# Mutating an antibody Fv against a copper chaperone

The starting antibody covered a helix of the copper chaperone from Dermatophilus congolensis, along with the neighbouring loops and the exposed edge of its β-sheet. The light chain lay over the helix, while heavy CDR-H3 reached across to the sheet.

Target: MNTTDITISGMTCGHCTSAVTSELLEVENISGVDIVLVAGGDSSVKITHEGSLDEGAVRAAVAEAGDYSVSF

Starting Fv: VH: QVHLVQSGAEVKEPGSSVTVSCKASGGLSSNSVISWVRQAPGQGLEWMGGIIHSNGKATSAQRFQGRVTFTADESTTTVYMDLSSLRSDDTAVYYCARSILFTIAGENEERIFPFDSWGQGTLVTVSS VL: EIVMTQSPATLSLSSGERATLSCRASRSVDNYLAWYQQKPGQAPRLLIYDASNRLTGFSARFAGSGSGTEFTLTISSLQSEDSAIYYCQQYDEPPITTFGQGTKVEIK

Numbering is sequential along each chain and follows no antibody scheme. All structures and effects described here came from computational prediction, with nothing measured. Each mutant was built on and compared with the template, meaning the best design up to that point.

1. The first mutant was heavy L28I + light D50I. Heavy L28 in CDR-H1 grazed target M1, and light D50 in CDR-L2 hydrogen-bonded to target H15 and S18. Predicted affinity decreased sharply, and the mutant could not be placed reliably. Isoleucine cannot make the aspartate's hydrogen bonds, which is a plausible cause, although neither mutation was tested alone.

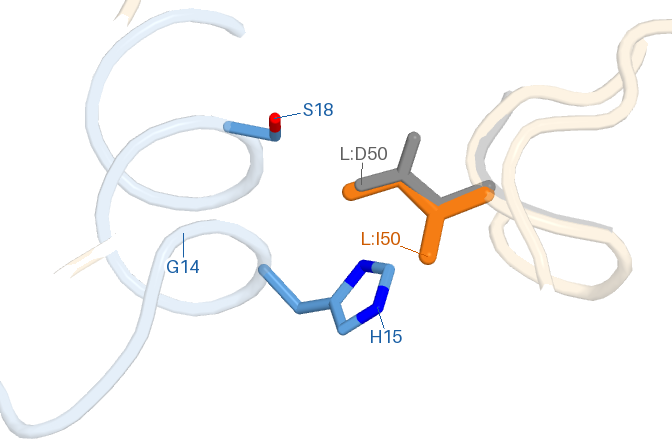
Light D50I is overlaid on the template's pose near target G14, H15 and S18, with the old side chain gray, the new one orange and target residues blue. These views use one predicted model apiece and draw its polar contacts as dashes; a bond that most other predictions lack is treated as absent in the text.

2. Heavy G106E changed a CDR-H3 glycine that had no consistent contact with the target. The modelled interface improved, and this mutant became the template. The glutamate only brushed target A39, so the gain may also have come from restricting a flexible loop.

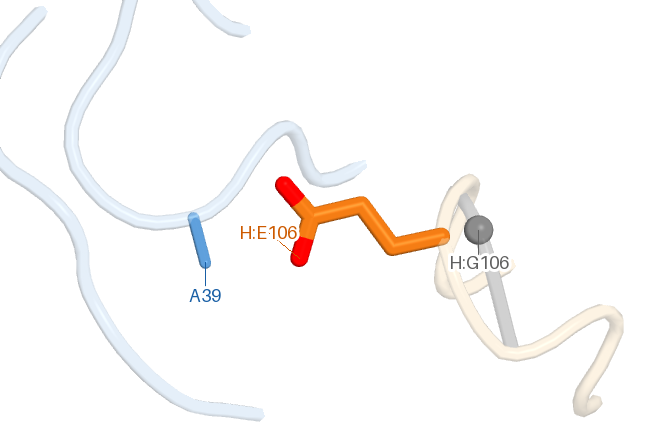
Heavy G106E is shown beside target A39.

3. Heavy F102Y added a hydroxyl to a CDR-H3 ring that rested on target T21. The mutation was predicted to be strongly deleterious. The tyrosine lay against target G14, T17 and L37, and the antibody shifted. Heavy S29, S30 and R98 found new partners, but heavy Q1 lost its backbone hydrogen bonds to target E28 and I30, and heavy N31 left target D34. In this template, accommodating the hydroxyl apparently cost contacts far away.

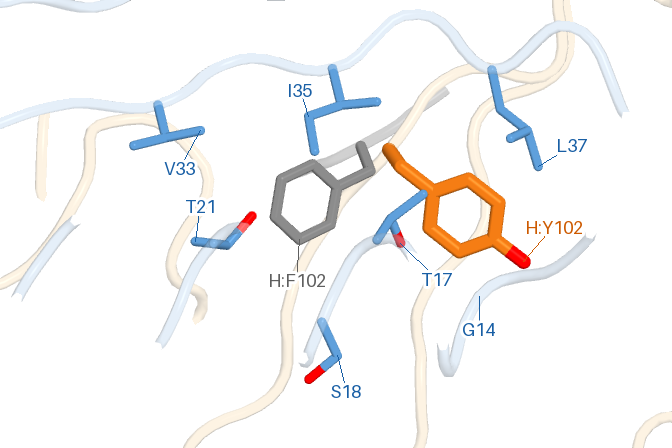
Heavy F102Y is shown among target G14, T17, T21, I35 and L37.

4. Heavy I100L moved a branch point in a CDR-H3 side chain that lightly touched target T21, L25 and V33. The mutant underperformed badly in silico and had no dependable binding mode. Such light contacts do not explain so large an effect.

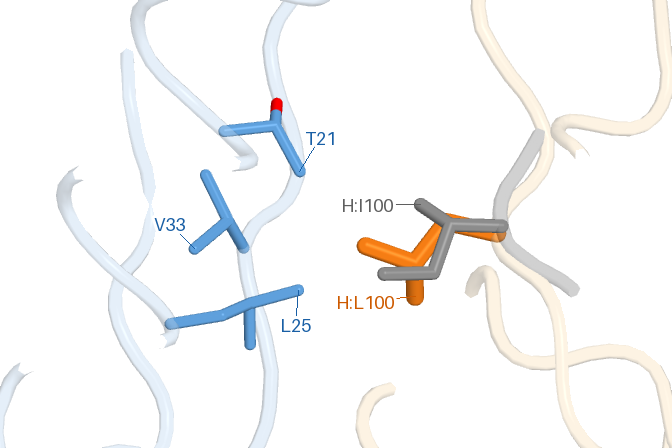
Heavy I100L is overlaid on the template's pose near target T21, L25 and V33.

5. Heavy D116N removed a charge at the base of CDR-H3, where the aspartate skimmed target L25. This was predicted to weaken binding. The asparagine skimmed the same leucine, leaving no evident reason for the loss.

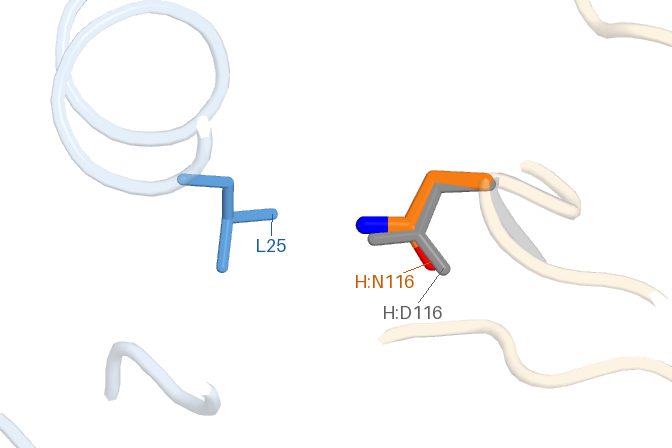
Heavy D116N is shown beside target L25.

6. The next mutant combined heavy F102Y + heavy F113T + light L55A. Heavy F102 rested on target T21, heavy F113 covered target S18, T21 and S22, and light L55 grazed target S22 and E26. The modelled interface deteriorated severely, with no trustworthy placement. Threonine probably could not cover the helix as a ring did, but F102Y had already been costly on this template, so the share due to F113T is unknown.

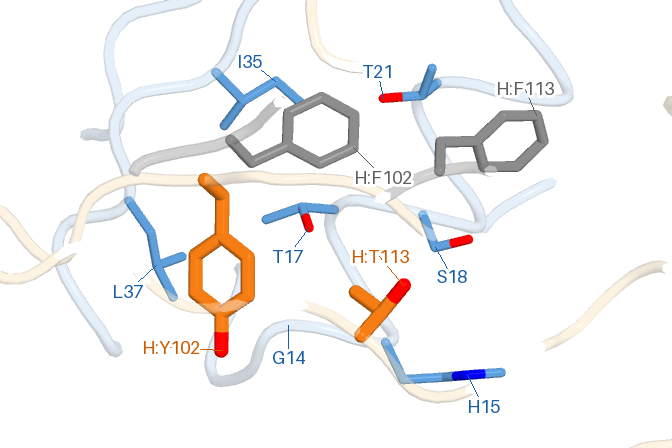
Heavy F102Y and heavy F113T are shown near target G14, T17, S18, T21 and I35.

7. Heavy I100L + heavy D116N paired the mutations of mutants 4 and 5, whose original residues both lightly touched target L25. Predicted affinity increased, and the pair was carried forward. Their own contacts stayed much the same, but heavy T103 gained a backbone hydrogen bond with target I35 and leaned on target V36. Each mutation had been unfavorable alone, so together they perhaps reseated CDR-H3 along the edge of the sheet.

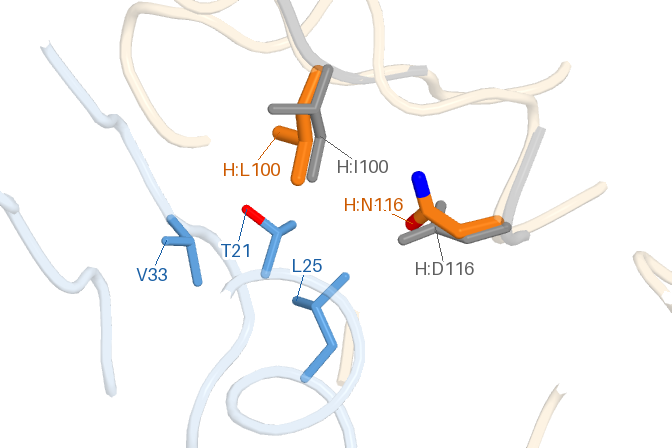
Heavy I100L and heavy D116N are shown with target T21, L25 and V33.

8. Heavy N31Y replaced a CDR-H1 asparagine that hydrogen-bonded to the backbone of target V33 and lay against target D34. It was predicted to weaken binding greatly, and the complex could not be modelled with confidence. A short amide suits an exposed strand backbone, whereas tyrosine was probably too bulky to keep that bond.

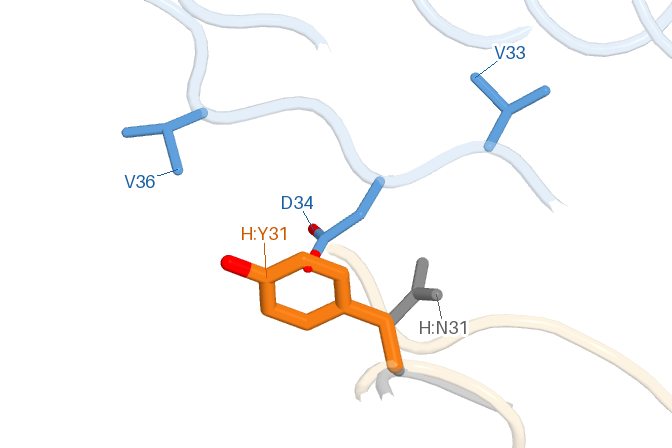
Heavy N31Y is overlaid on the template's pose near target V33, D34 and V36.

9. Heavy F102Y was tried again, on a template in which the phenylalanine lay against target G14, T17 and I35. This mutant outperformed the template in silico and replaced it. Tyrosine kept those contacts and added a hydrogen bond to the backbone of target G14, although heavy S29 slipped off target G32. Unlike in mutant 3, the ring seems to have started where a hydroxyl could be used.

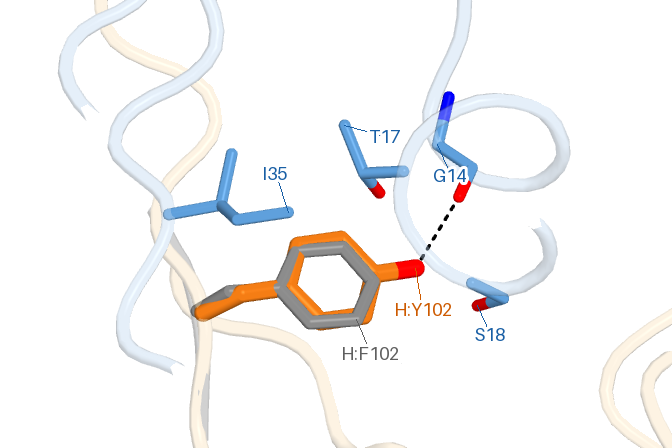
Heavy F102Y is shown with target G14, T17, S18 and I35.

10. Heavy L100A shortened a leucine that by now sat firmly against target L25. Predicted affinity decreased steeply, and no reliable pose emerged. Alanine was probably too small to reach this hydrophobic spot or to support the loop above it.

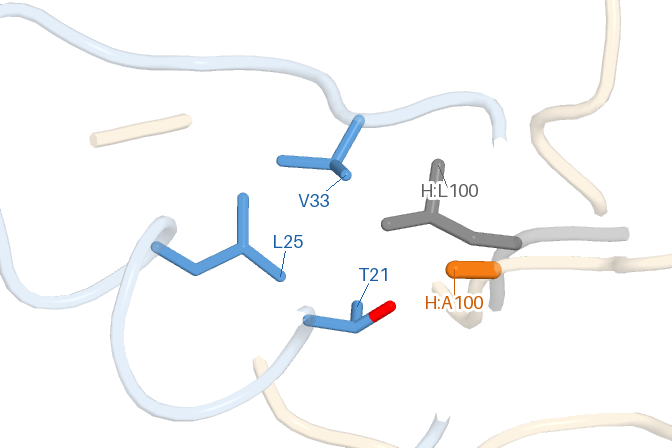
Heavy L100A is overlaid on the template's pose near target T21, L25 and V33.

11. Heavy E107I + heavy R111G + heavy I112L altered CDR-H3 residues that had no lasting contact with the target. The combination was predicted to be beneficial and became the template. Of the new residues, only heavy L112 reached the target, brushing S18. Elsewhere, heavy S29 regained target G32 and heavy F113 extended onto target L25. This suggests an indirect effect on loop shape that cannot be assigned to any one mutation.

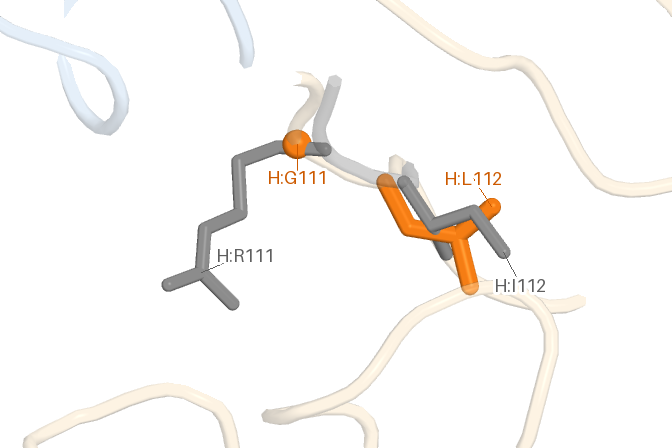
Heavy I112L and heavy R111G are shown, with no target residue close enough to be drawn.

12. In heavy N31R + heavy E106P, the asparagine had held the backbone of target V33 and touched target D34. The glutamate had by this stage settled against target V38 and A39, hydrogen-bonding to the latter's backbone. The modelled interface deteriorated markedly. Arginine merely grazed target D34, proline made no regular contact, and heavy Q1 lost its bond to target E28. Both positions gave up hydrogen bonds, so either could have been responsible.

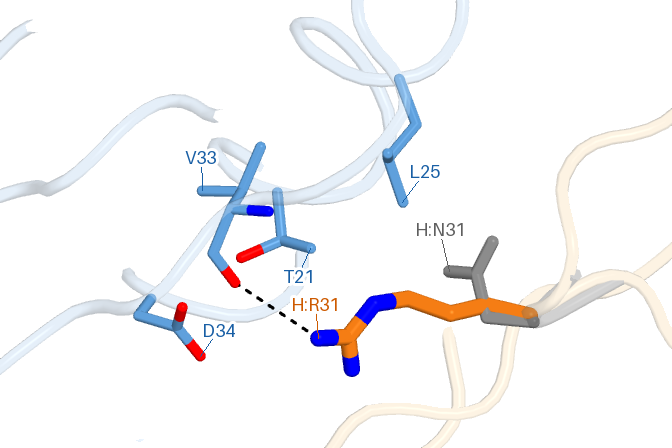
Heavy N31R is shown near target V33 and D34, with the template overlaid on the mutant's pose.

13. Heavy Y102N exchanged the ring lying on target G14, T17 and I35 for a small amide. This was predicted to be highly deleterious, and the antibody's position became uncertain. Asparagine can form hydrogen bonds, but it presumably lacked the reach and broad surface needed between helix and strand.

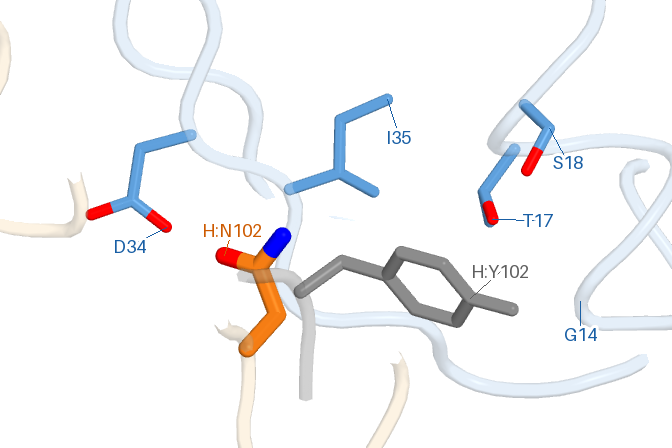
Heavy Y102N is overlaid on the template's pose near target G14, T17 and I35.

14. Heavy N31K + light N31L changed an asparagine in each chain. The heavy one engaged target V33 and D34, while the light one, in CDR-L1, just reached target H15. In silico, the mutant underperformed by a wide margin and gave no credible complex. The light mutation may have contributed, but the result fitted mutants 8 and 12: even a positive charge near target D34 did not seem to replace the heavy chain's short amide.

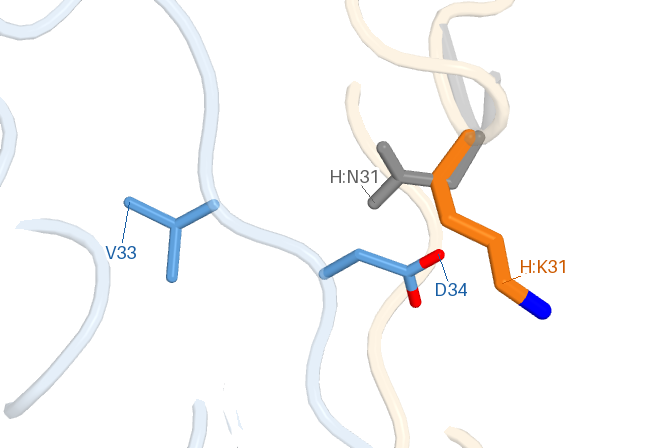
Heavy N31K is overlaid on the template's pose near target V33 and D34.

15. Light Y49H changed a framework tyrosine that spanned target S18, A19 and S22. Predicted affinity decreased. Histidine kept both serines but lost target A19, and a new hydrogen bond from light N31 to target H15 did not compensate. The smaller, more polar ring probably covered the helix less well.

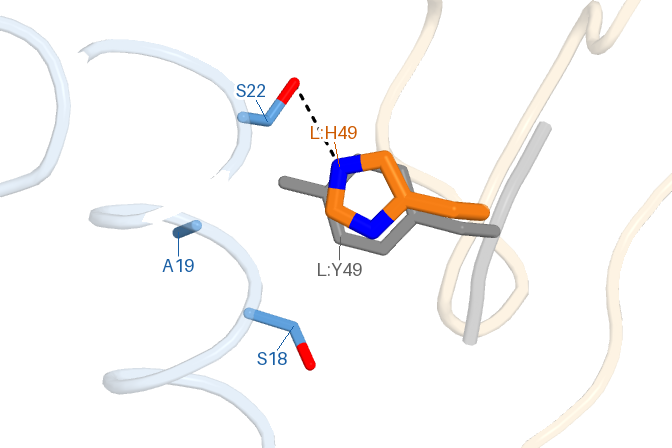
Light Y49H is shown with target S18, A19 and S22.

16. Heavy L101V shortened a CDR-H3 residue that had only a glancing contact with target D34. The mutation was predicted to weaken binding substantially. Valine kept that contact, but heavy Y102 lost target I35 and heavy F113 lost target L25. The leucine may therefore have helped position the loop's aromatic side chains.

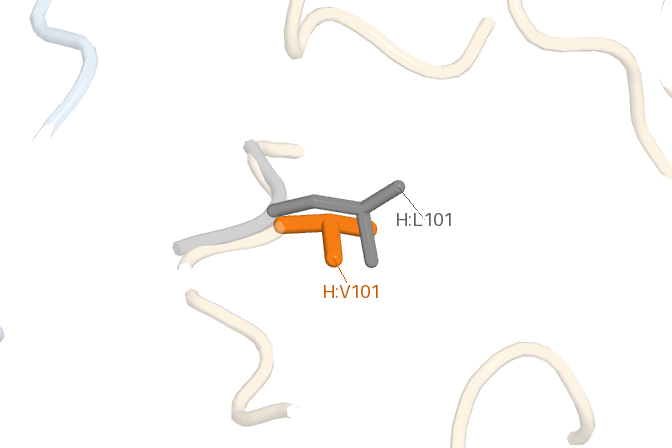
Heavy L101V is shown, with no target residue close enough to be drawn.

17. Light L55A trimmed a CDR-L2 leucine at the fringe of target S22 and E26. The modelled interface deteriorated. Alanine no longer made regular contact, although light N31 again gained a hydrogen bond to target H15. The leucine probably helped fill the rim of the interface.

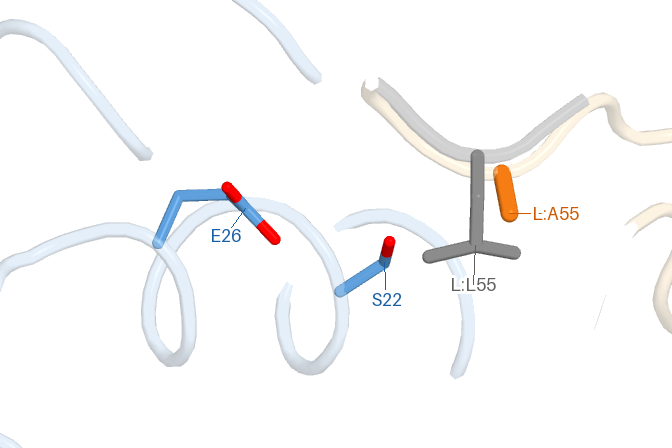
Light L55A is shown near target S22 and E26.

The best design was mutant 11, which far outperformed the starting Fv in silico and had a confidently modelled interface. It carried heavy I100L + F102Y + G106E + E107I + R111G + I112L + D116N, all in CDR-H3, with the light chain unchanged.

Final Fv: VH: QVHLVQSGAEVKEPGSSVTVSCKASGGLSSNSVISWVRQAPGQGLEWMGGIIHSNGKATSAQRFQGRVTFTADESTTTVYMDLSSLRSDDTAVYYCARSLLYTIAEINEEGLFPFNSWGQGTLVTVSS VL: EIVMTQSPATLSLSSGERATLSCRASRSVDNYLAWYQQKPGQAPRLLIYDASNRLTGFSARFAGSGSGTEFTLTISSLQSEDSAIYYCQQYDEPPITTFGQGTKVEIK

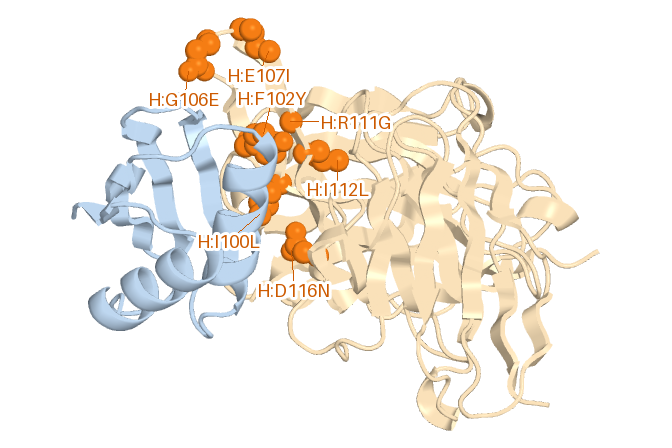
The whole final complex is shown with the target pale blue, the binder pale orange and the side chains that differ from the start as orange spheres.

Against this target, the predictions favored large nonpolar or aromatic side chains over the helix. These were leucine at heavy 100 on target L25, tyrosine at heavy 102 on target G14, T17 and I35, and tyrosine at light 49 on target S18, A19 and S22. Heavy F113 also covered the helix, and light D50 supplied polar partners for target H15 and S18, though neither was mutated alone.

Along the sheet and its loops, the favored designs hydrogen-bonded to the target's backbone. Heavy T103 and A105 paired with target I35 and L37, heavy E106 reached target A39, and heavy N31 held target V33. Heavy Q1 and R98, never mutated, secured the stretch from target L25 to S31.

The predictions argued against smaller side chains at heavy 100, 101 and 102 or light 49 and 55, and against long or bulky ones at heavy 31. They also favored judging mutations in context: heavy I100L and D116N helped only as a pair, and heavy F102Y helped only once that pair was in place.